# Substitutions in a nanobody designed against a UPF0033 domain-containing protein

The target was a UPF0033 domain-containing protein from Bacillota.

Target sequence: MSKAYKLDVRGLSCPEPVIRVKKALETNKGGLTVLADSFVAAENIRRLVGTLGYQCKTDTNADDEFVLTITKEV

Starting nanobody, numbered sequentially along the chain: EVQLVESGGGLVQPGGSLTLSCAASGFTFTDYLFAWYRQAPGKKRELVAYIGIDGFAHYMKSVKGRFTISRDNAKNSVYLQMNSLRAEDTAVYYCAAALVSSSYEYWGQGTLVTVSS

Predicted structure:
Amino acid sequence: MSKAYKLDVRGLSCPEPVIRVKKALETNKGGLTVLADSFVAAENIRRLVGTLGYQCKTDTNADDEFVLTITKEV
Amino acid sequence: EVQLVESGGGLVQPGGSLTLSCAASGFTFTDYLFAWYRQAPGKKRELVAYIGIDGFAHYMKSVKGRFTISRDNAKNSVYLQMNSLRAEDTAVYYCAAALVSSSYEYWGQGTLVTVSS
């Protein structure tokens, strides 16, 4: 399993989560794992990475936080 | 003025179904994300499902396959279809709305769902 860059955007207000994901993908073109704490951030990130040609799997952990797995593959 | 009004709560037996409705007014409905939250007595509020502007839906694992969130832009309404209800689904259910460009969330007053035999 290749290493995935992990990015934590919890506690950040719109538009900061999206900005950070976009920047992280510039240096991690294979994908990211993102931890977010709002459904707004999670949905905005999902839509952004989809427009960039990435897949996004949305999961929630035990604390109702969003774990977004962003990959280039279908 | 922004308003979210939930309805459809009630008493049902385990295995039963309910449809919750959330009527929204005071804003451009199509610009907003919507979510259903629930809070059982003595527990913290938890996300149940959310629905994006394009209709993408996400569900908590405990309700996936049993609950369906939907939105009707013509009626300015959001729905939660709840099937195969269990006692642990007993809670006050809240509708929430958030603008895609904002962290601010609007909340309804809640509707009570009781699942009991």

All structures and binding effects described here were computed, and none was measured.

## 1. D54T and L99Q

The candidate carrying D54T and L99Q left predicted binding about the same, so the starting design remained the parent. In the binder's CDR2, Asp54 had formed a salt bridge with target Arg46 while lying near the like charge of target Glu43. Threonine removed both the attraction and the repulsion, which may have offset each other. CDR3 residue 99 only grazed target Val40 as either leucine or glutamine, and binder Leu33 lost its packing against that valine.

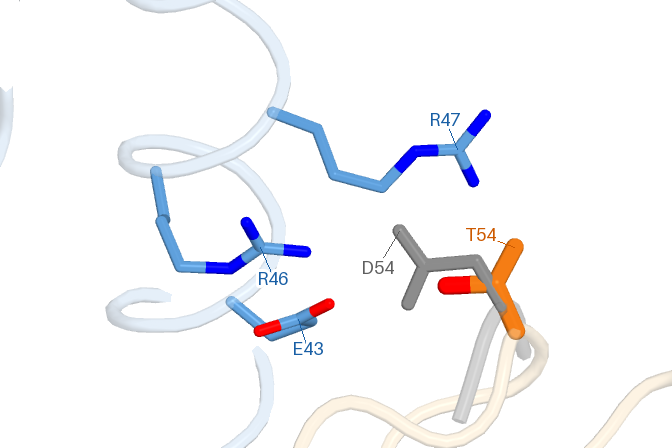
D54T near target Glu43, Arg46 and Arg47, with the old side chain in gray, the new one in orange and target residues in blue. Throughout, dashed lines are the polar contacts of just the one model drawn; the text goes by what most predictions agree on, which may be fewer bonds.

## 2. A35M

A35M was predicted to weaken binding and was not kept. In the parent, Ala35 of CDR1 rested its methyl group against target Phe39. The methionine candidate could not be placed reliably on the target, so its contacts were unknown, but the longer side chain may have crowded the aromatic ring.

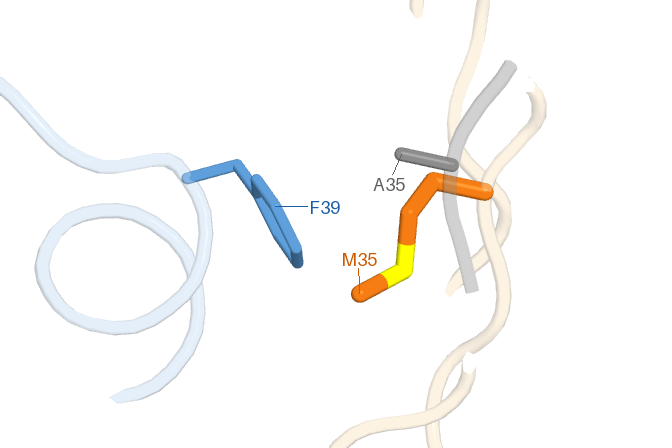
A35M beside target Phe39.

## 3. S103D

With S103D, computed binding was essentially unchanged, and the parent was retained. Ser103 in CDR3 had formed a hydrogen bond to the backbone of target Cys14. Aspartate kept such a bond, added another to target Ser13 and packed against both loop residues. The extra contacts brought no clear benefit, perhaps because taking a carboxylate partly out of water has its own cost.

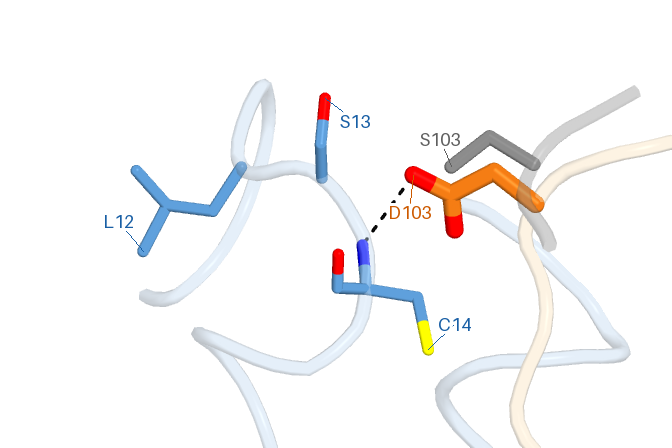
S103D beside target Leu12, Ser13 and Cys14.

## 4. Y50L and D54T

Combining Y50L with D54T gave a predicted loss, and neither was carried forward. Binder Tyr50, in CDR2, had lain against target Phe39, Glu43 and Phe66 and hydrogen-bonded to Glu43. Leucine lacks both the ring and the hydroxyl, while threonine cannot reproduce the salt bridge from binder Asp54 to target Arg46. No dependable model of the complex emerged. The tolerance of D54T in candidate 1 pointed toward Y50L as the cause, although it was not tested alone.

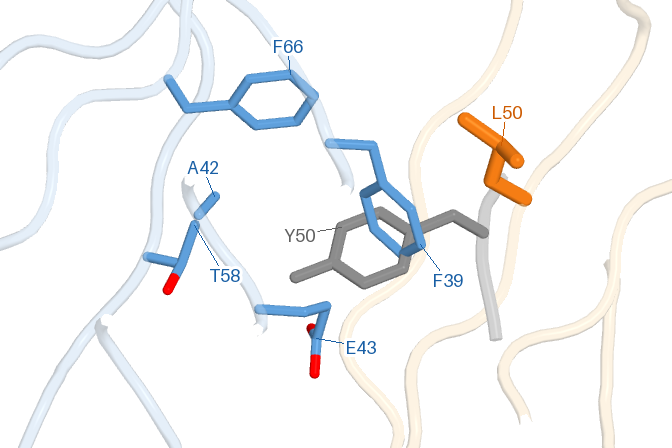
Y50L among target Phe39, Ala42, Glu43, Thr58 and Phe66.

## 5. V100P

V100P was predicted to strengthen binding, and this candidate became the parent. Valine and proline at this CDR3 position both made a backbone hydrogen bond to target Asn44. Elsewhere, binder Tyr50 lost its hydrogen bond to target Glu43 and binder Ala98 eased away from target Phe39, so the contacts did not explain the gain. Proline restricts backbone rotation and may have held the loop in a suitable shape.

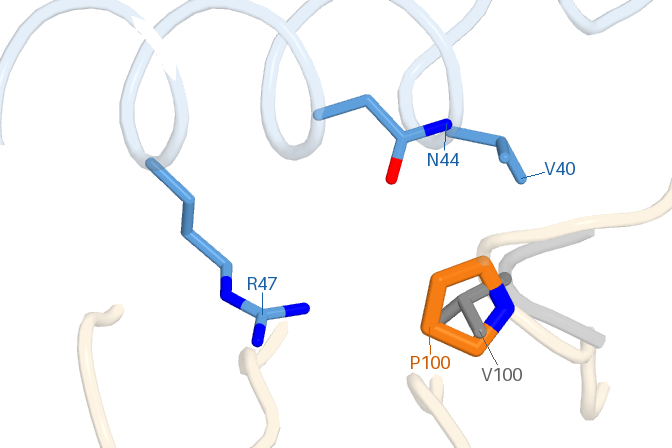
V100P near target Val40, Asn44 and Arg47.

## 6. F56K

Predicted binding was weaker with F56K, which was discarded. Phe56 in CDR2 had packed against target Arg46, and an aromatic face is a good partner for arginine. Lysine probably gave up that packing while bringing two positive charges together, although the candidate's position on the target was too uncertain to confirm this.

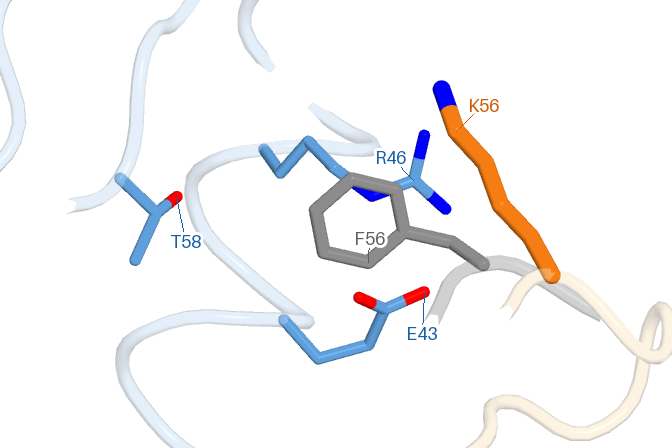
F56K near target Glu43, Arg46 and Thr58.

## 7. A35L

Computed binding went down sharply with A35L, and the parent stood. The substitution put a branched side chain where binder Ala35 had met target Phe39, and no reliable bound arrangement was found. Leucine, like methionine, normally suits an aromatic neighbor, so the two losses suggested a shortage of space.

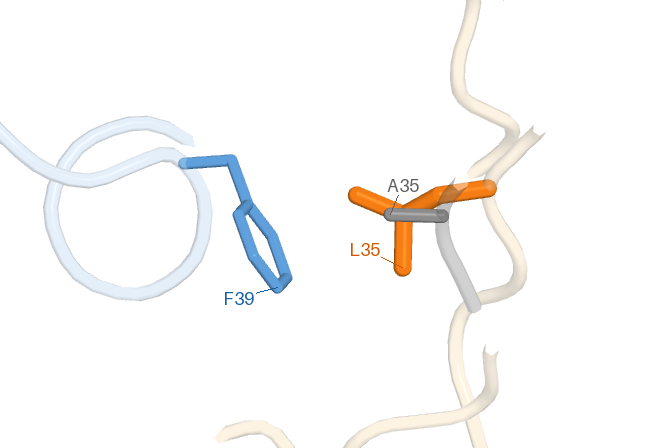
A35L beside target Phe39.

## 8. A35I and F56N

The candidate with A35I and F56N was expected to be a much weaker binder and was dropped. Its contacts could not be assigned with confidence. Isoleucine added bulk where binder Ala35 had faced target Phe39, and asparagine replaced the Phe56 ring that had lain on target Arg46 with a small polar amide. Both positions had already proved sensitive, so either substitution could have contributed.

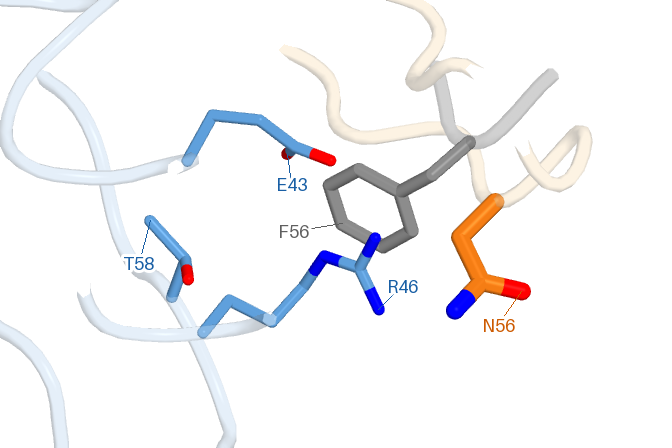
F56N near target Glu43, Arg46 and Thr58.

## 9. G52E

G52E produced a large predicted loss and was not adopted. Gly52 in CDR2 had made only marginal contact with target Glu43, and the candidate had no well-defined binding mode. Glutamate may have been repelled by Glu43, lacked room, or strained a backbone shape suited to glycine. A residue with little contact was therefore not necessarily free to change.

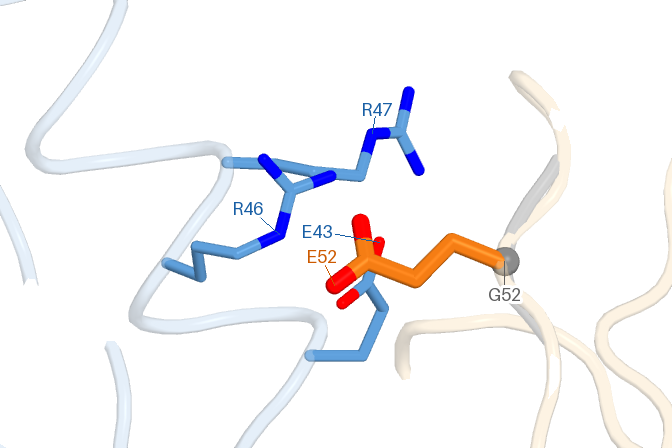
G52E laid onto the parent's pose, near target Glu43, Arg46 and Arg47.

## 10. H58F

H58F produced a large predicted gain and was adopted into the parent. Both rings at this CDR2 position packed against the same target strand residues: Thr58, Asp59, Thr60 and Phe66. The hydrogen bond from binder Tyr50 to target Glu43 also returned. Phenylalanine plausibly matched the threonine methyl groups and the Phe66 ring better, and it avoided burying the polar nitrogens of histidine.

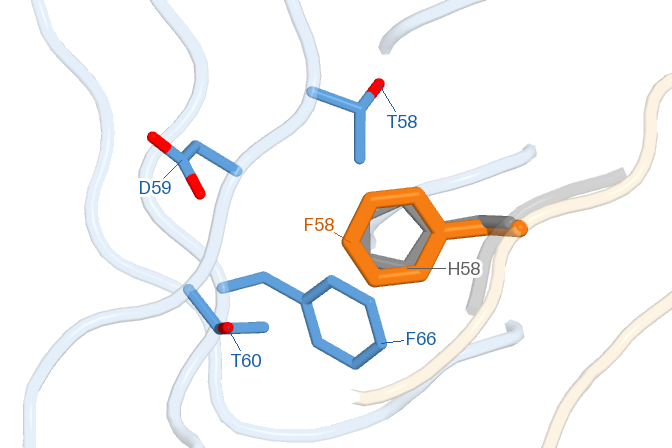
H58F against target Thr58, Asp59, Thr60 and Phe66.

## 11. D54E and S103D

Computed binding went up with D54E and S103D together, and both were carried forward. Binder Asp54 had paired with target Arg46 close to target Glu43, whereas the longer Glu54 formed a salt bridge with target Arg47 and escaped the nearby negative charge. Binder Asp103 packed against target Ser13 and Cys14 and, like the serine before it, bonded to the Cys14 backbone. S103D alone had been neutral, which hinted at a role for Glu54, but the parent had since changed and the two effects could not be separated.

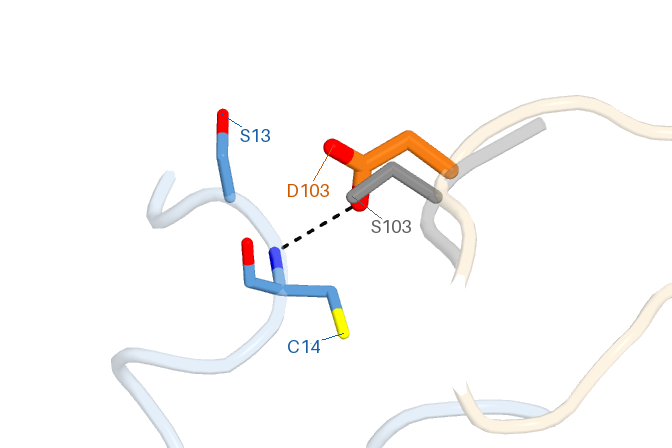
S103D beside target Ser13 and Cys14.

## 12. F56D and S101R

F56D with S101R was predicted to weaken binding greatly, and the pair was rejected. In the parent, Phe56 had rested on target Arg46, while Ser101 of CDR3 only brushed target Cys14. The candidate yielded no trustworthy structure. Although aspartate could in principle pair with arginine, the result fitted a preference for a ring at binder position 56. The bulky, charged Arg101 may also have interfered.

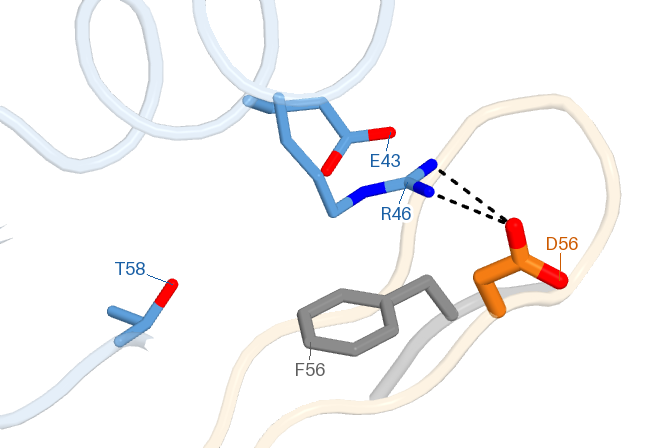
F56D near target Glu43, Arg46 and Thr58.

## 13. F58H

The reversion F58H made predicted binding far weaker, so the parent kept Phe58. Histidine still lay against target Thr58, Asp59 and Phe66, but no longer against Thr60. In the adjoining binder framework, Met60 lost its packing on target Asp64, and Lys61 lost both a salt bridge to target Asp59 and a hydrogen bond to the backbone of target Thr60. Phenylalanine thus appeared to help seat this whole stretch on the target's strands.

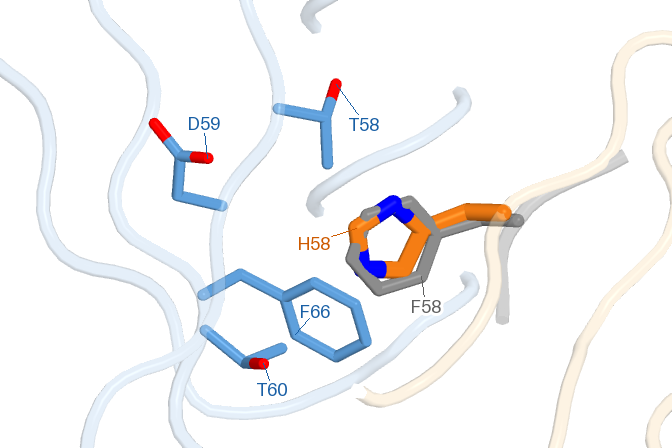
F58H near target Thr58, Asp59, Thr60 and Phe66.

## 14. A98I

The A98I candidate was expected to be a weaker binder and was set aside. Ala98 in CDR3 had scarcely reached target Phe39 and Val40. Isoleucine packed against both, and binder Leu47 gained contact with Phe39. However, binder Tyr50 lost its hydrogen bond to target Glu43, and binder Asp103 lost its packing on target Ser13 and its bond to the Cys14 backbone. The added bulk may have filled one space at the price of shifting other parts of the interface.

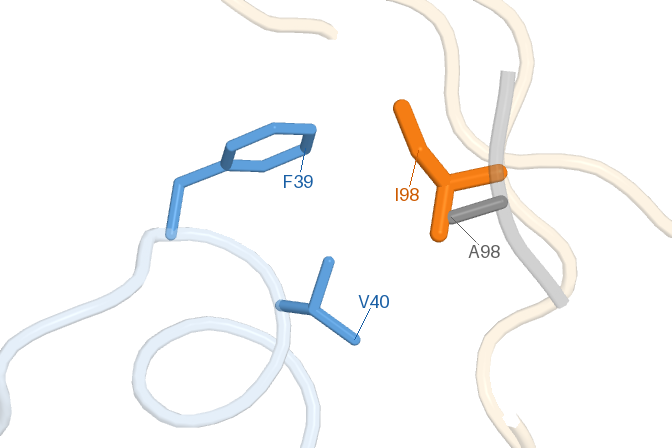
A98I beside target Phe39 and Val40.

## 15. E105L

Predicted binding was stronger with E105L, which joined the parent. Glu105 in CDR3 had made only glancing contact with target Phe39, whereas leucine packed against the ring. A nonpolar side chain probably suited this surface better than a carboxylate, and unlike Ile98 it added packing without costing contacts elsewhere.

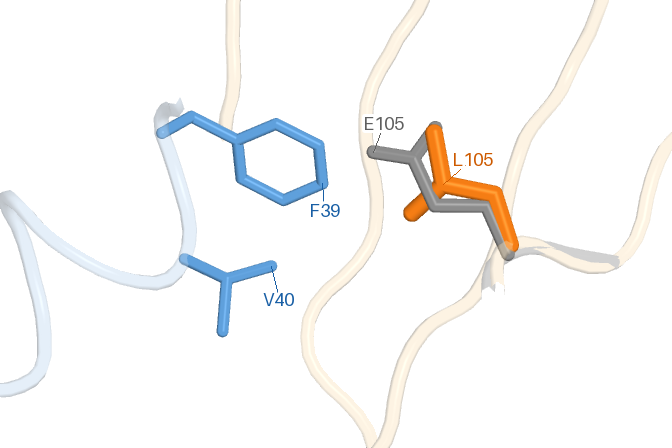
E105L near target Phe39 and Val40.

## 16. F34L and Y50D

Together, F34L and Y50D sent computed binding steeply down, and neither was kept. Phe34 in CDR1 had little contact with target Phe39, while binder Tyr50 had engaged target Phe39, Glu43 and Phe66. The new complex could not be modelled with confidence. Aspartate probably removed the aromatic packing and set a negative charge beside Glu43, the former hydrogen-bond partner, but an effect of Leu34 on the nanobody's own packing could not be excluded.

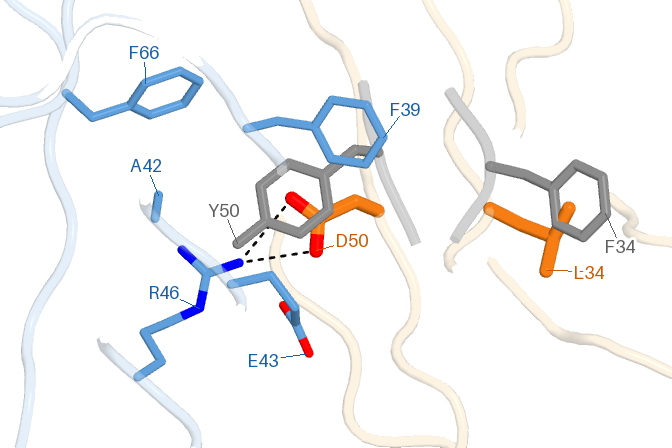
Y50D and F34L near target Phe39, Ala42, Glu43, Arg46 and Phe66.

## The final design and what the predictions favored

The best design carried D54E, H58F, V100P, S103D and E105L. It was predicted to bind far more strongly than the starting nanobody, and its interface was modelled with confidence.

Final sequence: EVQLVESGGGLVQPGGSLTLSCAASGFTFTDYLFAWYRQAPGKKRELVAYIGIEGFAFYMKSVKGRFTISRDNAKNSVYLQMNSLRAEDTAVYYCAAALPSSDYLYWGQGTLVTVSS

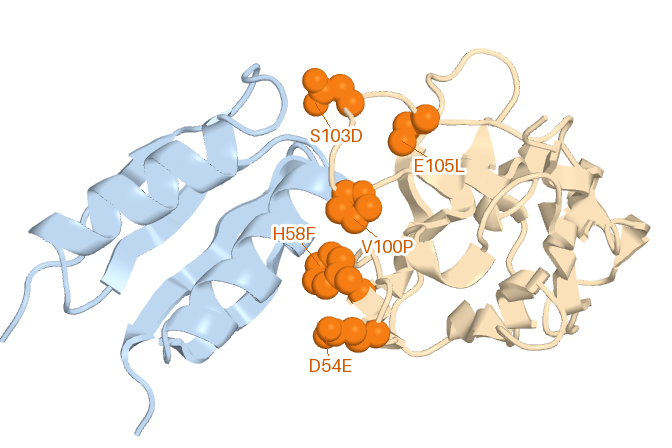
The whole final complex, with the target in pale blue, the binder in pale orange and the side chains that differ from the start as orange spheres.

The predictions favored a largely nonpolar enclosure for Phe39 on the target's helix, formed by binder Leu33, Ala35, Tyr37, Leu47, Tyr50 and Leu105. Size mattered within and around it: leucine was preferred to glutamate at binder position 105, but alanine was preferred to larger residues at 35 and 98.

Aromatic side chains in CDR2 carried much of the remaining interface. The clearest preference was for phenylalanine over histidine at binder position 58, against the target's strands, with framework Met60 and Lys61 making contacts alongside. Binder Phe56 was favored against target Arg46. Binder Tyr50 supplied both packing and a hydrogen bond to target Glu43, although it was replaced only in double substitutions.

At the polar contacts, the predictions favored proline at binder position 100, bonded through its backbone to target Asn44. They also favored the combination of binder Glu54, reaching target Arg47, with binder Asp103 on the target's Ser13–Cys14 loop. They argued against added bulk at binder positions 35 and 98, glutamate in place of Gly52, loss of the rings at 50 and 56, and new packing gained at the expense of existing hydrogen bonds.